Mutating an antibody Fv against a LAGLIDADG homing endonuclease domain

The target was a homing endonuclease LAGLIDADG domain-containing protein from Agaricomycetes.

Target sequence: MNKALKEMLVGVILGDAHIKKTGLNKAFISFEQSIKKLDYLNHLLTITKNEGLSLMNDKLREYTRTDLRNSSISQSGYFRTHSIEQLKPIADLFLDYSGKKVIPLNIAEHLTPRSLAFWIMDDGQHVKNGGLTLCTTPP

Starting Fv, with binder residues marked HC (heavy chain) or LC (light chain) below and numbered sequentially along each: VH: DVQLQESGPSLVKPSQTLSLTCSVTGDSRRNLALSWIRKFPGNRLEYMGYVFILGYTFYNPSLKSRISITRDTSKNQYYLDLNSVTTEDTATYYCANRSLIYWGQGTLVTVSA VL: DIVLTQSPATLSVTPGNSVSLSCRASQSIDFFLHWYQQKSHESPRLLIKYNSLLESGIPSRFRGRGRGTRFRLSINSVETEDFGMYFCQQFLDLPFTFGGGTKLEIK

Predicted structure:
């Protein structure tokens, strides 16, 4: 995995991107942003294509969700990769044994200024509980 | 929906340590990092650094070993310490959230004998 | 450090006219640029993030464009509430840096 791709993936996985292991040796990443940020999501799609990840969809898909309690409607853009072996190392970094997203204790080894730039773009609007667990308990 | 407020002394003598507190409210969702920024007389803005939830920090090299940014997770408070201040450290000091969207109101600190 | 150069330092305009503010980076920052407005004795207010994304609650007369090393903030039909300081800020590389600002004032 080249450095530029890893830097982006670290930033977006710390933020709003969803990563999931599939089978023994594969993973996929999905990207979702509010419809108000479609230009940014298109930039993420372009970077992901240019860095050589196999994509399930080569253009954005729009997604509408209704909250059952109050019938509010939200709209998002979405794309994802195929399930590929290339993503297993980064999935291992961010997913615990049960598949729950965690911040690794060694995150400082992976967090670069460029990673931080992508993370800054994600203000956490739509993935507040998107599986990211903070490791706050000492050994 | 996040509120930030700086507090601390408005006057500090040269060679002393400037110490400020940032209190964060309304950010019950996640609080992964907090930044400090200052504005000098003459409208120059300088990014000072951040502290990340796991204790990792970045400090602007222009501040070298004079700066310390820490947090108290039990109080949801963040602290700036700037050692050995001079009159050149006179500025308005701001704290801001990770995305630099929410800024505190700022506090003017004057360094004067 | 990445240096951001804003021009002009001061821009005088009659309300109702349109203006364009310049920010130039010493090296490519792709789209990783914010624009802030700051009025006297207030904290900076984010206008535009990631070069072109209008922050919630900001009027559509504000528009950002550019890429790489050259960026512009446009204000169509300036209103009296728009006078104040404008700063660009890069967030691609640490330390984050700000431009020296452009003062927008009434002509």
């Amino acid at each position: 995995m080249n450095k530029a791709l890893k830097e982006m993936l670290v930033g977006v996985i710390l933020g709003d991107a969803h990563i999931k292991k599939t089978g023994l040796n594969k993973a996929f990443i999905s990207f979702e942003q509010s419809i108000k940020k479609l230009d940014y999501l298109n930039h993420l799609l372009t970077i992901t294509k240019n860095e050589g990840l196999s994509l399930m969809n080569d253009k954005l898909r729009e997604y509408t969700r209704t909250d059952l309690r109050n019938s509010s409607i939200s709209q998002s853009g979405y794309f994802r990769t195929h399930s590929i072996e290339q993503l297993k190392p980064i999935a291992d970094l961010f997913l615990d044994y049960s598949g729950k997203k965690v911040i690794p204790l060694n995150i400082a080894e992976h967090l670069t200024p460029r990673s931080l730039a992508f993370w800054i773009m994600d203000d956490g609007q739509h993935v507040k509980n998107g599986g990211l667990t903070l490791c706050t308990t000492p050994p | 929906d996040v509120q930030l407020q700086e507090s601390g002394p408005s006057l500090v003598k040269p060679s002393q340590t400037l110490s400020l507190t940032c209190s964060v409210t309304g950010d019950s969702r996640r609080n992964l990092a907090l930044s400090w920024i200052r504005k000098f007389p003459g409208n120059r803005l300088e990014y000072m650094g951040y502290v990340f939830i796991l204790g990792y920090t970045f400090y602007n090299p222009s501040l070298k070993s004079r700066i310390s940014i820490t947090r108290d997770t039990s109080k949801n408070q963040y602290y700036l310490d700037l050692n050995s201040v001079t009159t050149e450290d006179t500025a308005t000091y701001y704290c801001a959230n990770r995305s630099l969207i929410y800024w505190g109101q700022g506090t003017l600190v004057t360094v004067s004998a | 450090d990445i240096v951001l150069t804003q021009s002009p330092a001061t821009l005088s305009v009659t309300p109702g006219n349109s203006v364009s503010l310049s920010c130039r980076a010493s090296q490519s920052i792709d789209f990783f640029l914010h624009w802030y407005q700051q009025k006297s004795h207030e904290s900076p207010r984010l206008l535009i993030k990631y070069n072109s994304l209008l922050e919630s609650g900001i009027p559509s007369r504000f528009r950002g464009r550019g890429r790489g090393t050259r960026f512009r903030l446009s204000i169509n039909s300036v209103e009296t509430e728009d006078f104040g300081m404008y700063f660009c800020q890069q967030f691609l590389d640490l330390p984050f840096t700000f431009g020296g600002g452009t003062k927008l004032e009434i002509k």

All structures and effects on binding were computed with a model rather than measured.

1. We began with HC I53L in CDR-H2, which was predicted to be neutral. Isoleucine had no consistent contact, whereas leucine rested against the target's I103 and L134. The extra hydrophobic contact brought no evident gain, and the starting design remained our reference.

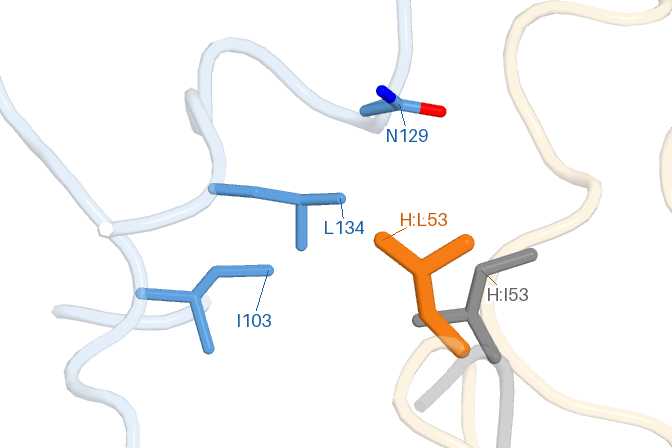
HC I53L near target I103, N129 and L134, with the old side chain gray, the new one orange and target residues blue. Each close-up shows one of several predicted models, with close polar atoms joined by dashes; a bond that most other predictions lack is treated as absent in the text.

2. LC L92E, in CDR-L3, ranked far lower than the reference. Leucine had grazed target P113, R114 and A117; with glutamate, the model could not place the binder reliably. A nearby arginine might seem to invite an acid, but this spot probably needed a nonpolar surface more.

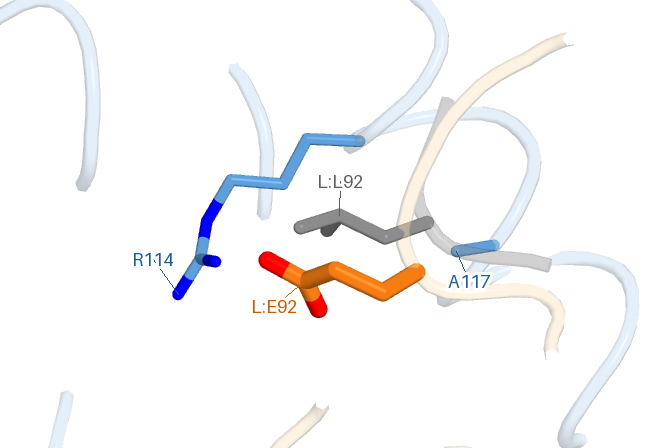
LC L92E beside target R114 and A117.

3. At the same position, LC L92F was predicted to improve binding. Phenylalanine turned leucine's glancing contact into packing against target R114, accompanied by a backbone hydrogen bond to that residue. A flat ring can lie along an arginine side chain, which may explain the gain. This design became the reference.

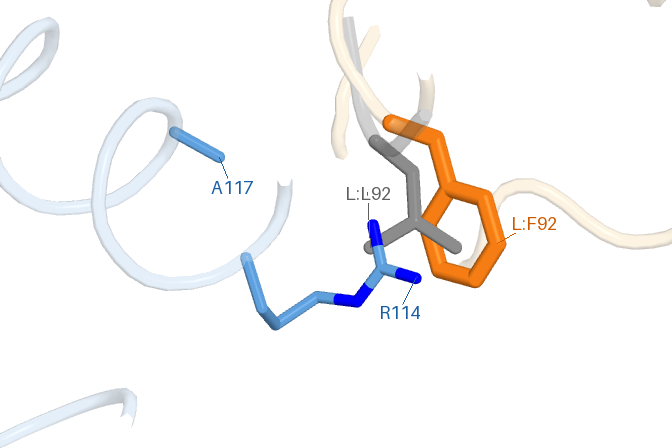
LC L92F with target R114 and A117.

4. The next step, HC R30T in CDR-H1, scored about level with the new reference. Arginine had only brushed target G124, and threonine made no lasting contact, so there was apparently little to lose. We kept arginine.

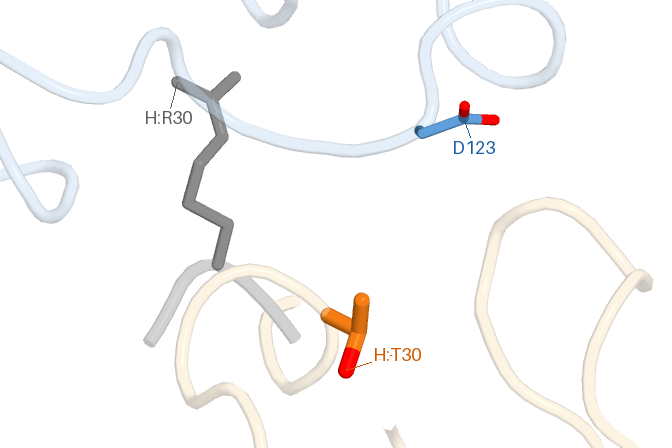
HC R30T near target D123, with the old binder superimposed on the new pose.

5. HC L54F, in CDR-H2, ranked neither higher nor lower. Leucine had packed against target I103, and the larger ring reached L105 and I107 as well. Those added contacts did not translate into a better prediction, and leucine stayed.

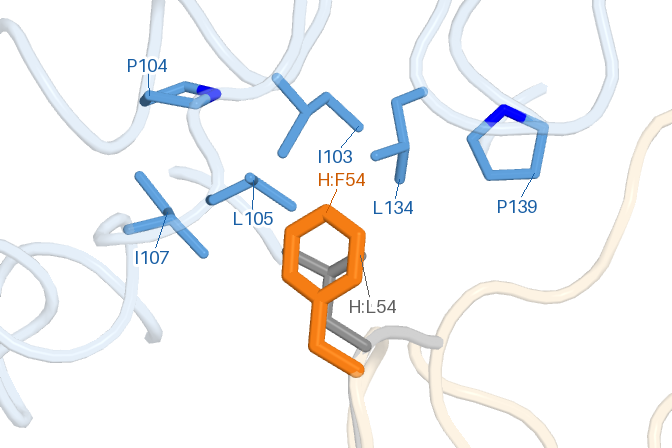
HC L54F among target I103, P104, L105, I107, L134 and P139.

6. HC R30L was predicted to be neutral. Where arginine had skimmed target G124, leucine skimmed D123 and G124. Neither engaged the surface closely, which probably made the lost charge unimportant. The reference stood.

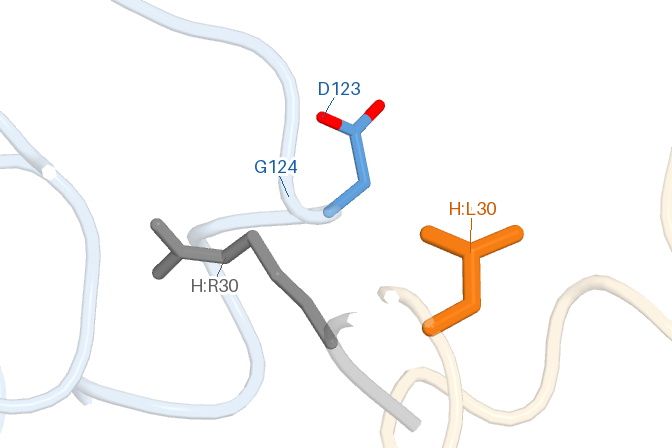
HC R30L near target D123 and G124, with the old binder superimposed on the new pose.

7. HC F52S, in CDR-H2, came out far behind in the prediction. Phenylalanine had nestled against target I107 and W119, and the serine variant had no dependable pose. A small polar side chain presumably could not cover this hydrophobic patch, suggesting that the ring was an anchor.

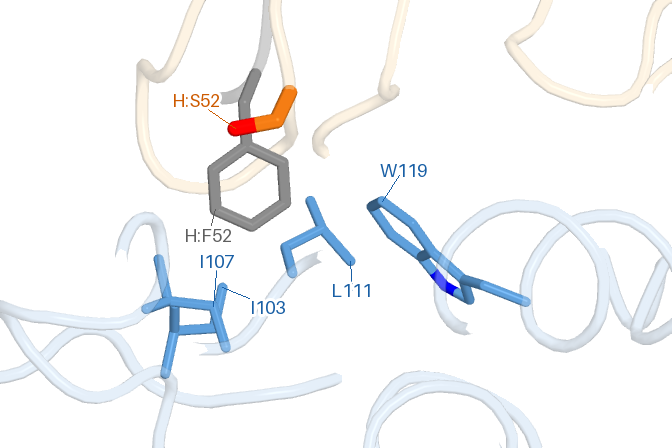
HC F52S with target I103, I107, L111 and W119, the variant overlaid on the earlier design's pose.

8. LC F92T was predicted to impair binding severely. In place of phenylalanine's packing and backbone hydrogen bond at target R114, we got an uncertain binding mode. Threonine is short and partly polar. Taken with glutamate and leucine, it suggested that this position needed hydrophobic bulk.

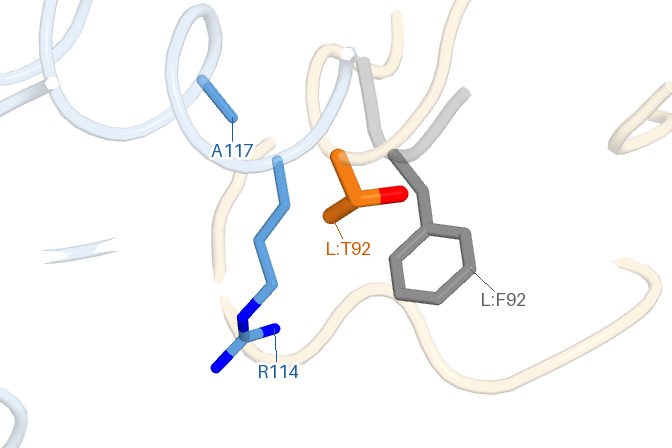
LC F92T beside target R114 and A117.

9. HC A33L, in CDR-H1, scored far above the reference and replaced it. Alanine had made no stable contact, while leucine just reached L116 and W119 on a target helix. HC L54 also gained packing against target L105. Such light contacts hardly explained so large a gain, though leucine may have filled spare room and settled the neighboring loops.

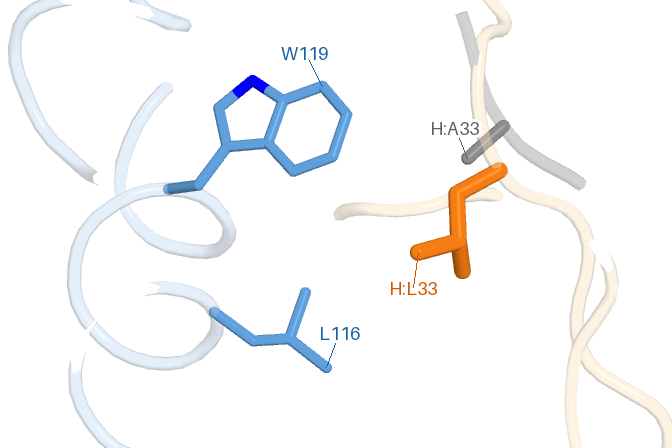
HC A33L facing target L116 and W119.

10. With HC F52Y, the design ranked lower. In the current reference, phenylalanine lay against target I107, L111 and W119; tyrosine kept I107 and W119 but exchanged L111 for I103. The added hydroxyl probably suited this oily site poorly and shifted the ring, although it cost less than removing the ring with serine.

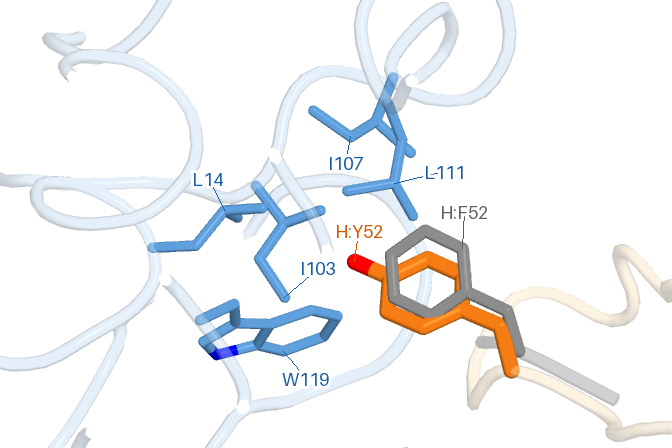
HC F52Y among target L14, I103, I107, L111 and W119.

11. HC R30K left the prediction essentially unchanged. Arginine now lay loosely by target L132, T133 and L134, while lysine grazed Q125 and H126. These shifting partners suggested a flexible position at the rim, and the mutation was not retained.

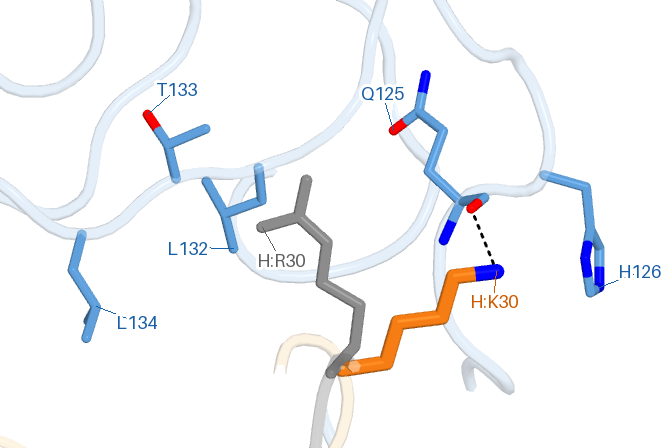
HC R30K near target Q125, H126, L132, T133 and L134.

12. LC F91M, in CDR-L3, was predicted to be strongly deleterious. Phenylalanine had spanned target A117, I120 and M121, but methionine held only I120, and LC F96 lost its own contact with that residue. New packing elsewhere did not compensate: HC L100 on target I120, LC F31 on F118 and LC L53 on M121. The broad, rigid ring seemed to fit the helix in a way that a flexible hydrophobic chain could not.

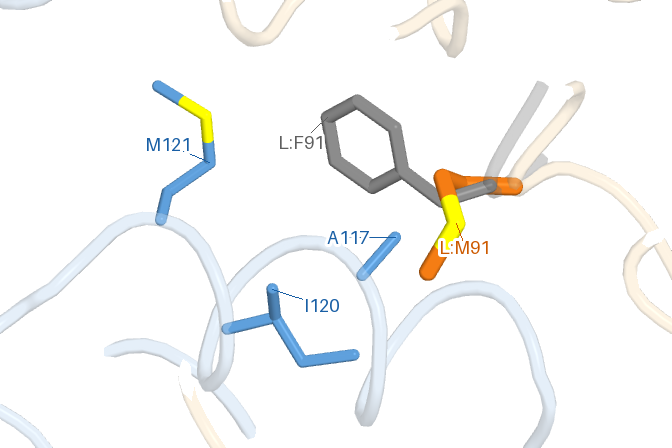
LC F91M against target A117, I120 and M121.

13. HC I53N came out roughly even with the reference. Isoleucine had by now come to rest on target I103, whereas asparagine found no regular partner. HC F52 picked up I103, and HC L54 lost target L105. With both leucine and asparagine tolerated, this side chain appeared to contribute little, and isoleucine remained.

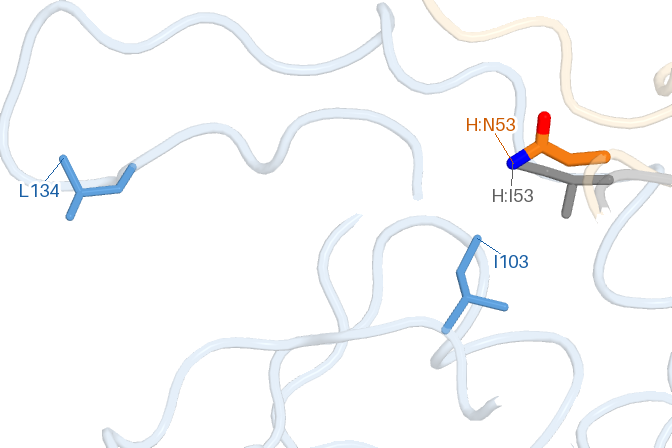
HC I53N near target I103 and L134.

14. HC L33W scored below the reference. Tryptophan pressed against target L116, W119 and I120, going well beyond leucine's light touch on the first two. However, HC L54 lost target L105 and LC F96 lost target L116. The bulky indole may have crowded its neighbors, in a space that alanine underfilled and leucine suited.

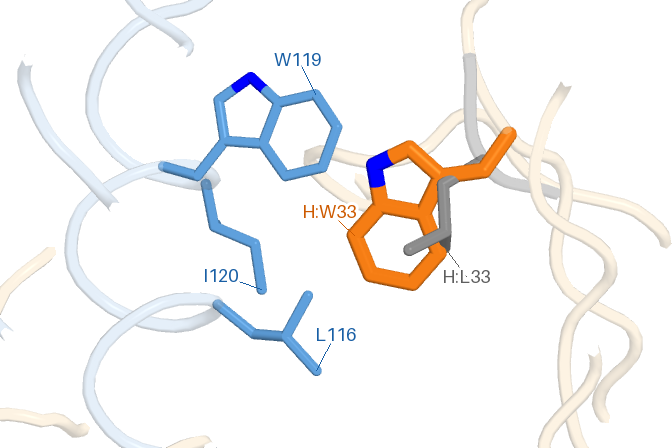
HC L33W facing target L116, W119 and I120.

15. HC R30W was predicted to be neutral. Arginine's faint contacts with target L132, T133 and L134 gave way to packing on G124 and Q125, and HC L54 gained target L134. Even a large aromatic made no clear difference at this position, so we left it unchanged.

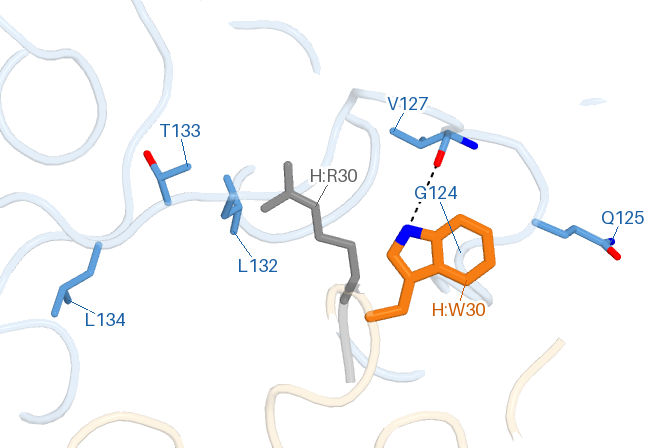
HC R30W with target G124, Q125, V127, L132, T133 and L134.

The best design was the reference from step 9, carrying LC L92F and HC A33L. It ranked far higher than the start, with a confidently modelled interface.

Final sequence: VH: DVQLQESGPSLVKPSQTLSLTCSVTGDSRRNLLLSWIRKFPGNRLEYMGYVFILGYTFYNPSLKSRISITRDTSKNQYYLDLNSVTTEDTATYYCANRSLIYWGQGTLVTVSA VL: DIVLTQSPATLSVTPGNSVSLSCRASQSIDFFLHWYQQKSHESPRLLIKYNSLLESGIPSRFRGRGRGTRFRLSINSVETEDFGMYFCQQFFDLPFTFGGGTKLEIK

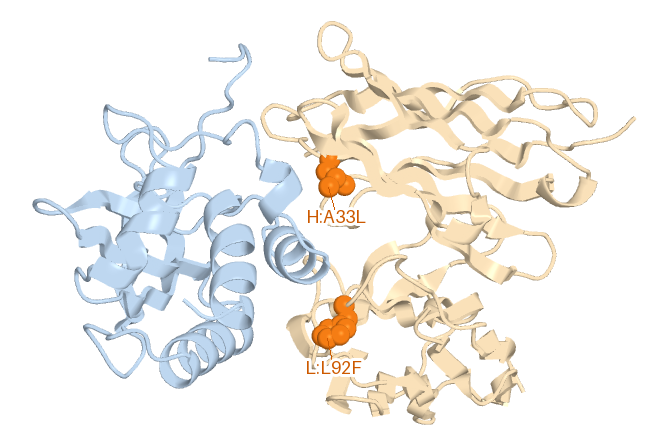
The whole final complex, with the target pale blue, the binder pale orange and side chains that differ from the start as orange spheres.

Overall, the predictions favored closely fitted hydrophobic side chains around the target helix from P113 to M121. Phenylalanine did best of the residues tried at three positions: LC 91 against target A117, I120 and M121; LC 92 against target R114; and HC 52 against target I107, L111 and W119. At HC 33, facing target L116 and W119, they favored a medium-sized leucine.

Polar contacts persisted from the starting model to the final one, although no step tested them. HC R98 hydrogen-bonded to the backbone of target W119 and D122, HC Y56 did so to that of L105, and LC K49 formed a salt bridge with target D123.

The predictions argued against small or polar replacements at HC 52 and LC 92, methionine at LC 91, and tryptophan at HC 33. HC 30, 53 and 54 tolerated every mutation tried, and adding contacts there brought no predicted benefit.